User: The target is the bacterial putative septation protein SpoVG.

Target sequence: MKITEVKVYPSREGGRLKAYATIVFENSFIVRDLKVIEGHKGLFVSMPSRRRKDGSFRDIVHPLNSETRKMIEDMIIQEYERAQSSGDFASLKEDNQ

Starting nanobody: QVQLVESGGGVVQTGDSLMLSCTVSGHTISTSNLGWFRQTPRKQREFVAAIGWVQNLPIYGNSVKGRFTVSRDNAKNMVYLRMNSLKPEDTAVYFCAVLDPSYRSVTRPEQYAYWGQGTQVTVSS

Predicted structure:
């Protein structure tokens, strides 16, 4: 399973949320609302989730194994770092439909 | 035991090109993120370039973007840094390194698990 597109959008909020991301698999399946977050052990990717009635969150899209999680997280965080160093983030204005 | 050995450093003139190589032994790099850093006396290590394992994505520091190219050869277990249009400001000891697999940020030197001994690059005016 190959990631065929990654876009990373900087967060306008201060704090631990650094960016939002989208990924496309096989030119055929898109996942939106992934998040780049600064945690205690550095940057990680939060998967798309839904708030439950008890106030907890459940991931609605997520990898089923550690190898796939590593691939997704490495790709998104490295695109974030590439875009941050080059000033070349995807723009919310460019994504206006 | 993991070892990284840089080679290809030397003394060159402003405007010259130079290719650094890094040979990795004791560790297969095919799913590793790899970085190049440089250091001058009394300064912290500066991020130069990195190459991710997913799609071999290159990432460059601002001071070298457009002049340097990072690449890898997984079959030879090697990482390269081609340095074009060298300037006196590029004079430093250059290190290759392997990112700790529990971390994700290629620009943060404290997240790297294995380091080479470094190779000196000196650019004369």
């Amino acid at each position: 399973m190959k990631i065929t597109e990654v876009k990373v959008y900087p967060s306008r909020e201060g704090g631990r949320l650094k960016a939002y991301a989208t990924i496309v698999f096989e030119n055929s399946f898109i996942v939106r609302d992934l998040k780049v977050i600064e945690g205690h052990k550095g940057l990680f990717v939060s998967m798309p989730s839904r708030r439950r009635k008890d106030g907890s969150f459940r991931d609605i899209v997520h990898p089923l194994n550690s190898e796939t999680r590593k691939m997704i997280e490495d790709m998104i965080i490295q695109e974030y770092e590439r875009a941050q160093s080059s000033g070349d983030f995807a723009s919310l204005k460019e994504d206006n439909q | 035991q993991v070892q990284l050995v840089e080679s290809g450093g030397g003394v060159v003139q402003t405007g010259d090109s130079l290719m650094l190589s890094c040979t990795v032994s004791g560790h297969t790099i095919s799913t590793s993120n790899l970085g190049w850093f440089r250091q001058t006396p009394r300064k912290q290590r500066e991020f130069v370039a990195a190459i991710g394992w997913v799609q071999n994505l290159p990432i460059y520091g601002n001071s070298v973007k457009g002049r340097f190219t990072v690449s890898r050869d997984n079959a030879k277990n090697m990482v390269y840094l081609r340095m074009n249009s060298l300037k006196p400001e590029d004079t430093a000891v250059y290190f290759c390194a392997v990112l700790d697999p529990s971390y994700r940020s290629v620009t943060r030197p404290e997240q790297y698990a294995y380091w080479g001994q470094g190779t000196q690059v000196t650019v004369s005016s």

Advisor: Every structure and binding outcome here is a computational prediction, not a measurement.

User: Numbering each chain sequentially, the first trial is p.Ile59Asn in the binder's CDR2, where isoleucine rests against target Gln78 and Arg82. Does it help or hurt?

Advisor: It hurts predicted binding badly, leaving no reliable docking position. Losing nonpolar contact with the target helix may be costly in this setting. The starting design remains the incumbent.

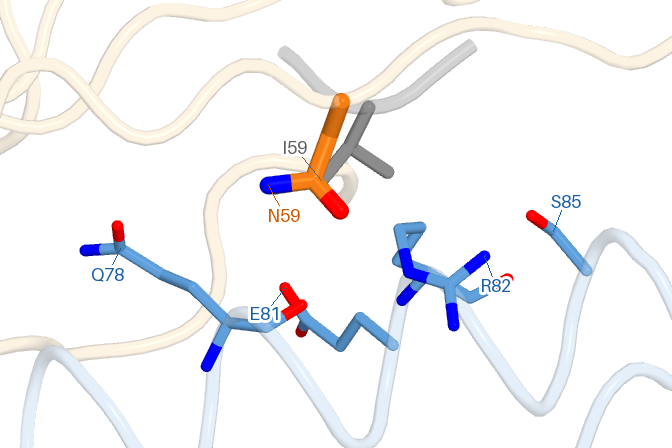
p.Ile59Asn near target Gln78 and Arg82, with the old side chain gray, the new one orange and target residues blue. In every panel, a dashed line is a polar contact in that particular model; some don't hold up in repeat predictions, and the text doesn't count them.

User: Is p.Thr31Lys/p.Ile59Asn/p.Arg104Tyr/p.Ser105Val favourable? Besides Ile59, it replaces CDR1's Thr31, whose backbone bonds to target Lys70, and CDR3's Arg104 and Ser105, which salt-bridge target Glu73 and Asp74 and hydrogen-bond target Glu81, respectively.

Advisor: No, it is predicted to be strongly unfavourable, with no dependable pose. The asparagine alone is already damaging here, so the other swaps cannot be judged.

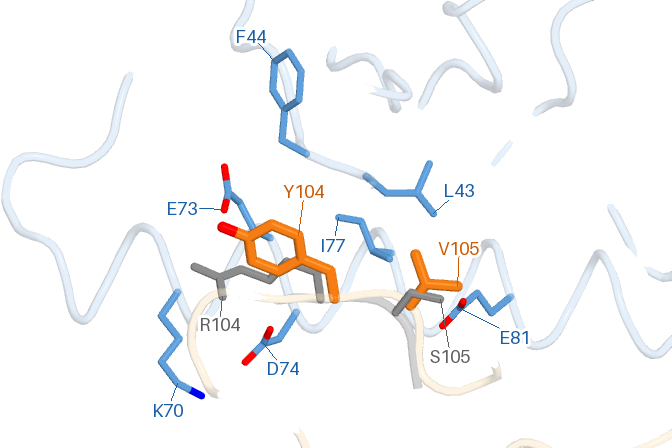
p.Arg104Tyr/p.Ser105Val on the incumbent's pose, near target Glu73, Asp74 and Glu81.

User: Would p.Tyr103Thr/p.Arg108Tyr lose grip? In CDR3, Tyr103 lies against target Lys41, and Arg108 salt-bridges target Glu38.

Advisor: Yes, its modelled grip loosens greatly, and its placement is uncertain. Tyrosine cannot reproduce the charge pair, though the shortened side chain at 103 may also matter.

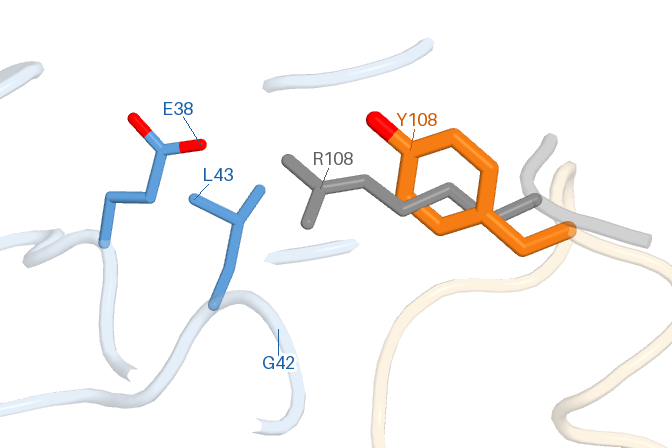
p.Arg108Tyr near target Glu38 and Leu43.

User: What does p.Thr31Trp/p.Ile59Tyr/p.Tyr103Phe/p.Arg104Thr do to affinity? The old residues contact target Lys70, Gln78, Arg82, Lys41, Glu73 and Asp74.

Advisor: It lowers predicted affinity sharply, and no trustworthy complex emerges. Removing Arg104's salt bridges and adding bulk at 31 and 59 are both plausible causes.

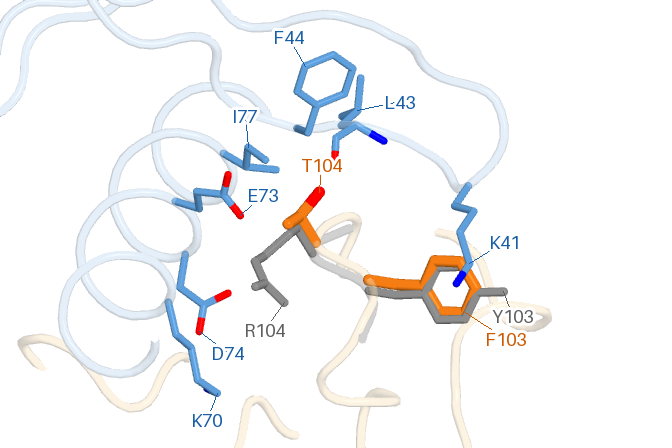
p.Arg104Thr/p.Tyr103Phe on the incumbent's pose, near target Lys41, Glu73 and Asp74.

User: Keep or toss p.Asn33Ser/p.Val54Ile/p.Arg104Tyr/p.Thr107Asp? Besides Arg104's bridges, Asn33 hydrogen-bonds target Asp74 and Gln78, Val54 touches target Met71 and Met75, and Thr107 bonds to target Glu81.

Advisor: Toss; computed binding is far worse, without a credible pose. Removing a positive charge and adding a negative one probably suits this acidic helix poorly, but no swap is isolated.

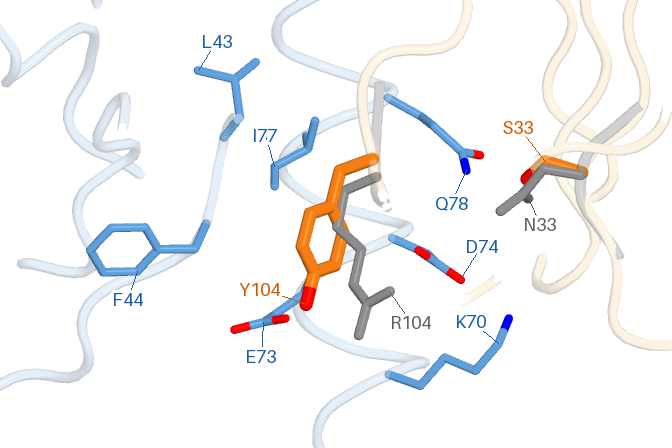
p.Arg104Tyr/p.Asn33Ser on the incumbent's pose, near target Glu73, Asp74 and Gln78.

User: Where does p.Gln55Asn/p.Tyr103Arg stand? CDR2's Gln55 bonds to target Ile3's backbone and touches target Met75, while Tyr103 leans on target Lys41.

Advisor: Ahead in predicted binding, so it becomes the incumbent. Asn55 keeps the Met75 contact but loses the bond, and Arg103 hydrogen-bonds Lys41's backbone. Binder Leu57 reaches target Arg82, while Arg104 loses its packing against Asp74 but stays salt-bridged. The new bond may anchor CDR3, although the two swaps share the credit.

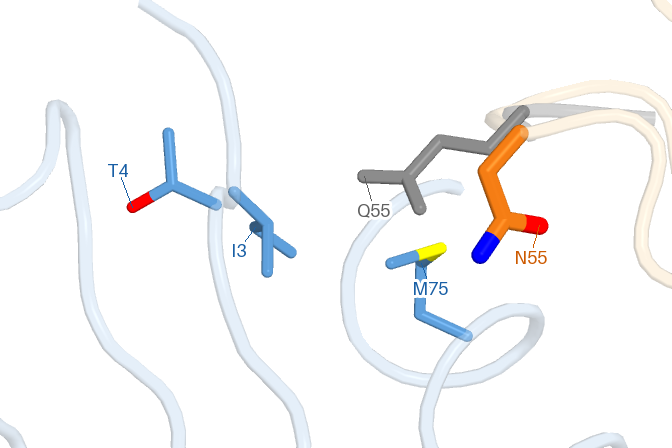
p.Gln55Asn near target Ile3 and Met75.

User: Does p.Thr31Gln/p.Gly52Gln/p.Asn55Val/p.Arg108Phe help or hurt? In order, the old residues bond to target Lys70, graze Gln78, touch Met75, and salt-bridge Glu38 while contacting Leu43.

Advisor: It hurts greatly in the prediction, which finds no settled pose. Crowding at 52 or the missing salt bridge could be responsible.

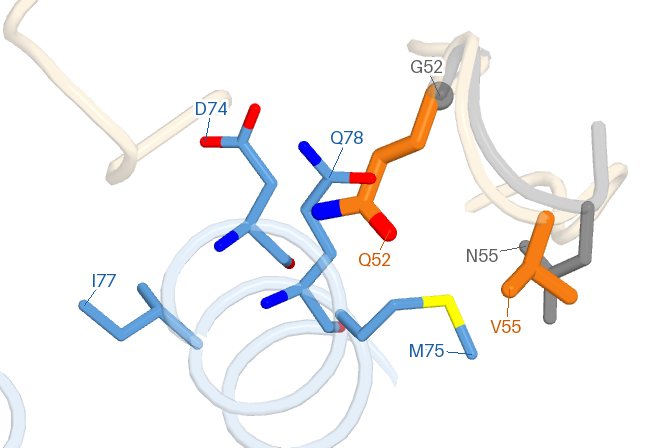
p.Asn55Val/p.Gly52Gln on the incumbent's pose, near target Met75 and Gln78.

User: Is p.Ile59Leu/p.Arg103Tyr favourable? Ile59 meets target Gln78 and Arg82, and Arg103 bonds to target Lys41's backbone.

Advisor: No, it is computed to be very unfavourable, with no reliable placement. Restoring tyrosine presumably forfeits that bond, and leucine's different branching may also fit poorly.

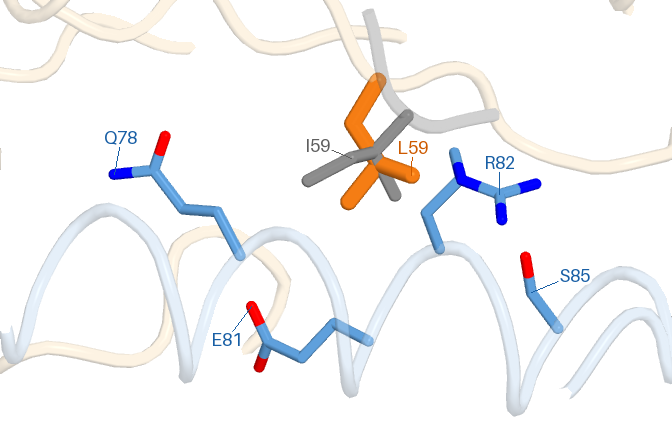
p.Ile59Leu near target Gln78 and Arg82.

User: Would p.Arg104His lose grip? The arginine lies along target Lys70, Glu73 and Ile77, salt-bridging Glu73 and Asp74.

Advisor: No, its predicted grip tightens, making it the incumbent. His104 nestles against Glu73 and Ile77, hydrogen-bonds Asp74, and reaches target Gln78 through its backbone.

Binder Asn55, Pro101 and Thr107 gain bonds to target Ile3, Lys70 and Glu81, respectively. Binder Thr31 loses its Lys70 bond, and Asn55 and Leu57 leave target Met75 and Arg82. A compact polar ring may seat the loop well enough to outweigh the lost salt bridges.

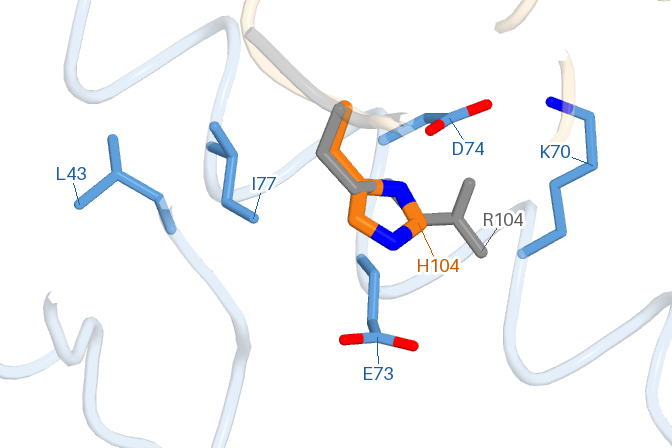
p.Arg104His near target Glu73, Asp74 and Ile77.

User: What does p.Thr107Arg do to affinity? Thr107 sits against target Glu81, bonding through both side chain and backbone.

Advisor: It lowers predicted affinity, so the incumbent stays. Arg107 still touches Glu81, bonds to its backbone and reaches target Ser85, while binder Ile59 regains target Gln78. These contacts don't clearly explain the drop.

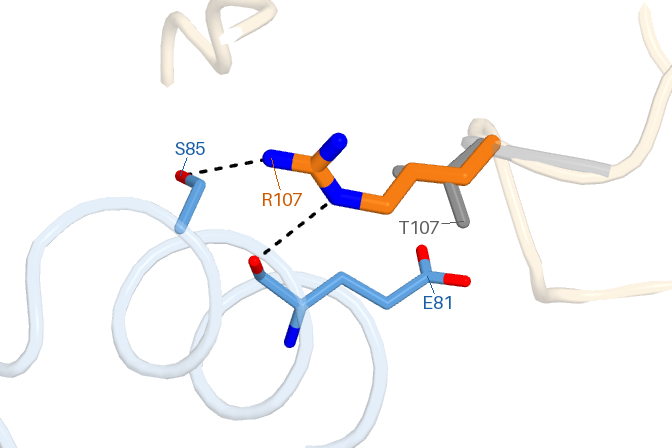
p.Thr107Arg near target Glu81 and Ser85.

User: Keep or toss p.His104Gln? His104 touches target Glu73 and Ile77 and bonds to Asp74 and Gln78.

Advisor: Toss; modelled binding worsens greatly. Gln104 touches Asp74 and Ile77 but makes neither bond. Binder Ile59 gains Gln78, but Thr107 loses its backbone bond to target Glu81 and Arg108 leaves target Leu43. Polarity alone seems insufficient to position the loop.

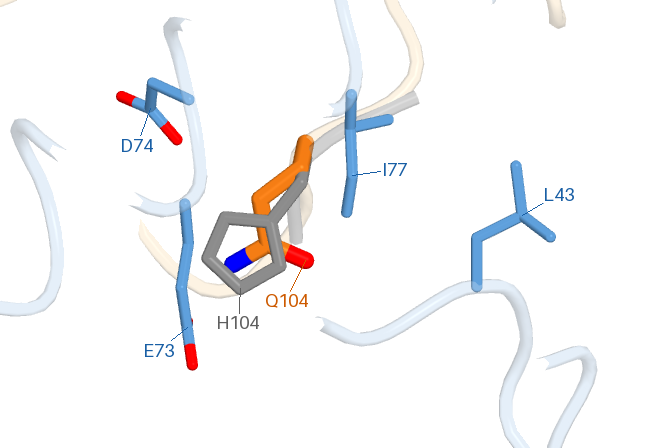
p.His104Gln near target Asp74 and Ile77.

User: Where does p.Pro58Thr/p.Ile59Asn/p.Ser105Ala/p.Thr107Arg stand? Pro58 grazes target Arg82, Ile59 rests on it, and Ser105 and Thr107 bond to target Glu81.

Advisor: Ahead in the prediction, and all four swaps carry forward. Thr58 still only brushes Arg82, while Asn59 lies against it and bonds to the Gln78 and Arg82 backbones. Ala105 skims target Leu43, Ile77 and Glu81. Arg107 holds Glu81 through its backbone and bonds to target Ser85, which binder Tyr60 releases.

Asn59 and Arg107 each hurt alone in earlier designs, so context matters. Replacing the rigid proline might let Asn59 settle, but that is untested.

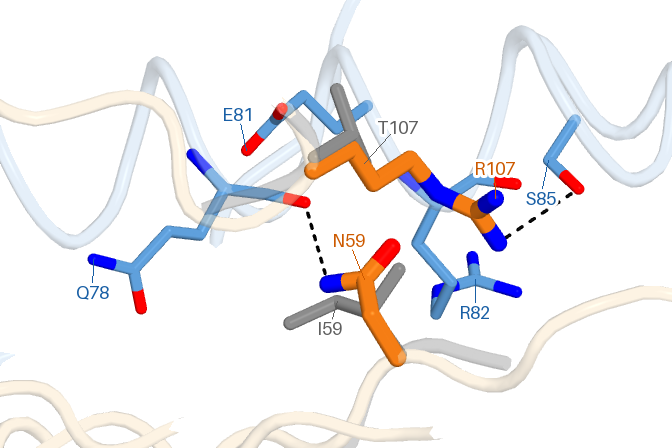
p.Ile59Asn/p.Thr107Arg near target Gln78, Glu81, Arg82 and Ser85.

User: Does p.Val54Arg/p.Pro101Lys/p.Arg103Ile/p.Arg108Pro help or hurt? The old residues engage target Met71 and Met75, Lys70, Lys41, and Glu38 and Leu43, respectively.

Advisor: It hurts predicted binding severely, leaving the pose unresolved. A charge beside the methionines, the loss of both arginines and an altered CDR3 shape could all contribute.

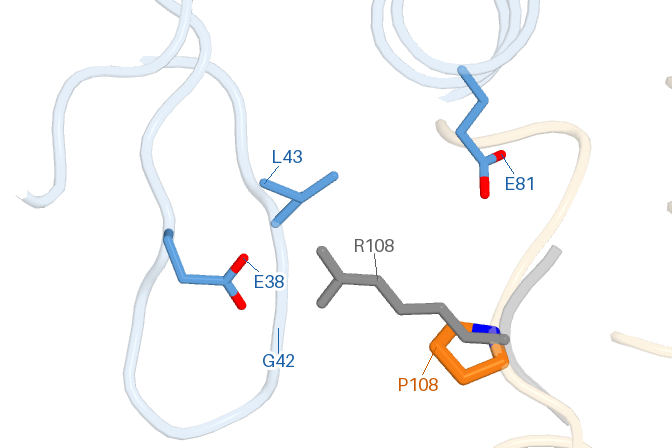
p.Arg108Pro on the incumbent's pose, near target Glu38 and Leu43.

User: Is p.Val54Pro/p.Leu57Ala favourable? In CDR2, Val54 covers target Met71 and Met75, and Leu57 covers Met75, Gln78 and Glu79.

Advisor: No, the prediction is strongly unfavourable and gives no dependable docking. Alanine probably leaves Met75 less buried, and proline may distort the loop.

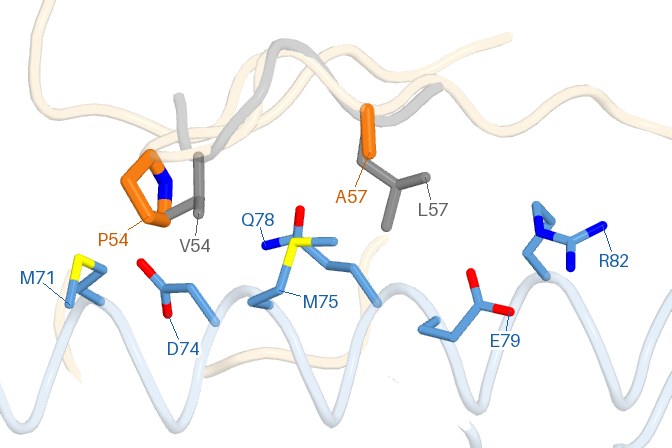
p.Val54Pro/p.Leu57Ala on the incumbent's pose, near target Met71, Met75 and Gln78.

User: Would p.Trp53Tyr/p.Ala105Pro lose grip? CDR2's Trp53 lies on target Lys70 and Met71 and bonds to Asp74; Ala105 brushes target Leu43, Ile77 and Glu81.

Advisor: Yes, its computed grip loosens greatly. Tyr53 keeps only Lys70, Pro105 presses against Leu43 and Ile77, and binder Gln111 loses a bond to target Lys41's backbone. Tryptophan's broad ring and NH donor are probably missed, though proline may share the blame.

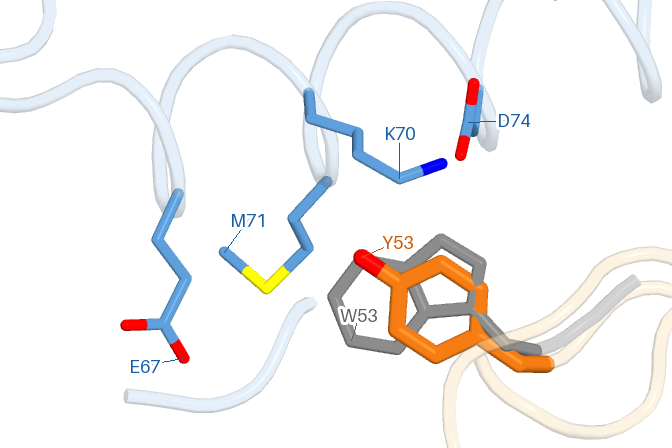
p.Trp53Tyr near target Lys70, Met71 and Asp74.

User: What does p.His104Tyr do to affinity? His104 still touches target Glu73 and Ile77 and bonds to Asp74 and Gln78.

Advisor: It lowers predicted affinity steeply. Tyr104 contacts Glu73, Asp74 and Ile77 but hydrogen-bonds only Glu73. Arginine and histidine both make a polar link to Asp74, whereas glutamine and tyrosine do not, suggesting that this link matters.

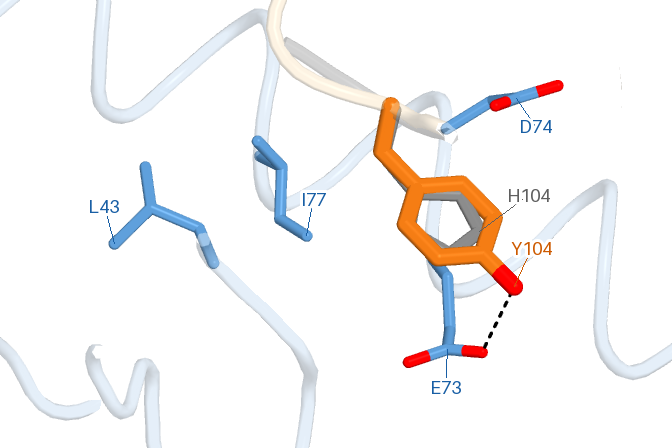
p.His104Tyr near target Glu73, Asp74 and Ile77.

User: Keep or toss p.Arg103Trp? Arg103 lies against target Lys41 and bonds to its backbone.

Advisor: Toss; predicted binding worsens. Trp103 spreads over target Lys41 and Gly42 without the bond, and the added contact apparently doesn't compensate.

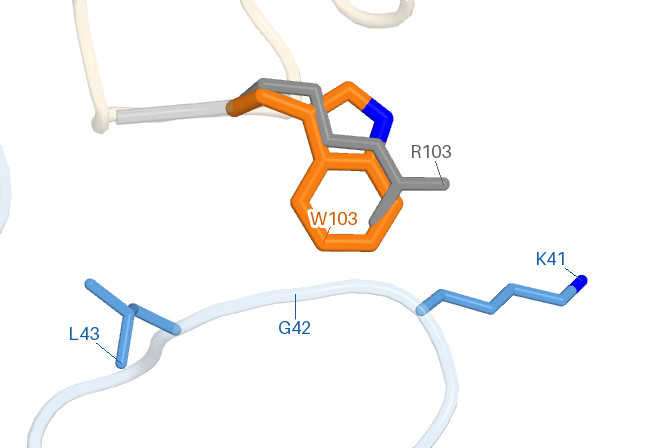
p.Arg103Trp near target Lys41 and Gly42.

User: Where does p.Gly52Ala/p.Arg103Lys stand? Gly52 just brushes target Gln78, and Arg103 holds target Lys41's backbone.

Advisor: Far behind in modelled binding, with no credible pose. Lysine keeps the charge but may miss arginine's bonding geometry, or even a methyl group may crowd position 52.

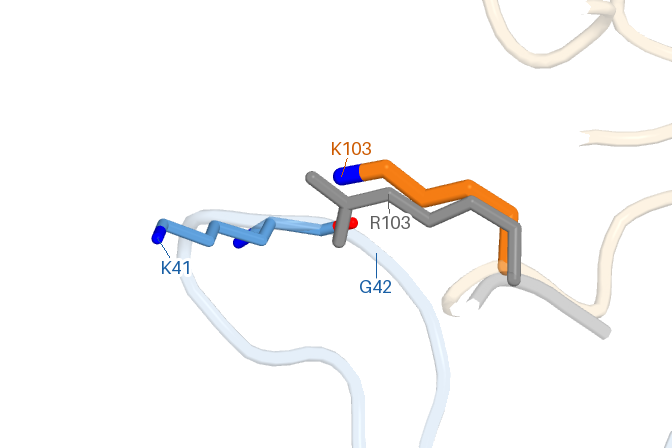
p.Arg103Lys on the incumbent's pose, near target Lys41 and Gly42.

User: Which design is best overall, and what does this target want?

Advisor: The best carries p.Gln55Asn/p.Pro58Thr/p.Ile59Asn/p.Tyr103Arg/p.Arg104His/p.Ser105Ala/p.Thr107Arg. It is predicted to bind far better than the start, with a confidently modelled interface.

Final sequence: QVQLVESGGGVVQTGDSLMLSCTVSGHTISTSNLGWFRQTPRKQREFVAAIGWVNNLTNYGNSVKGRFTVSRDNAKNMVYLRMNSLKPEDTAVYFCAVLDPSRHAVRRPEQYAYWGQGTQVTVSS

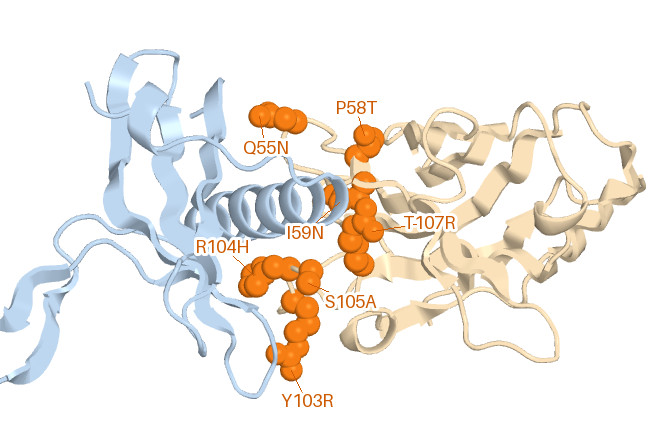
The final complex, with the target pale blue, the binder pale orange and changed side chains as orange spheres.

The predictions favor a binder that covers the target helix from Lys70 to Ser86 and also holds the region around Glu38 and Lys41. Target Asp74 takes hydrogen bonds from binder Asn33, Trp53 and His104, and histidine is the best residue tried at 104. Target Met71 and Met75 suit the nonpolar surfaces of binder Trp53, Val54 and Leu57. Binder Arg103 bonds to the target's Lys41 backbone, and Arg108 pairs with its Glu38. Binder Asn59 and Arg107 are favored only in the combination that includes Thr58 and Ala105.

The predictions argue against glutamine or tyrosine at binder position 104 and tryptophan at 103. More tentatively, since these swaps only come in groups, they discourage enlarging Gly52, trimming CDR2's nonpolar side chains or replacing Arg108.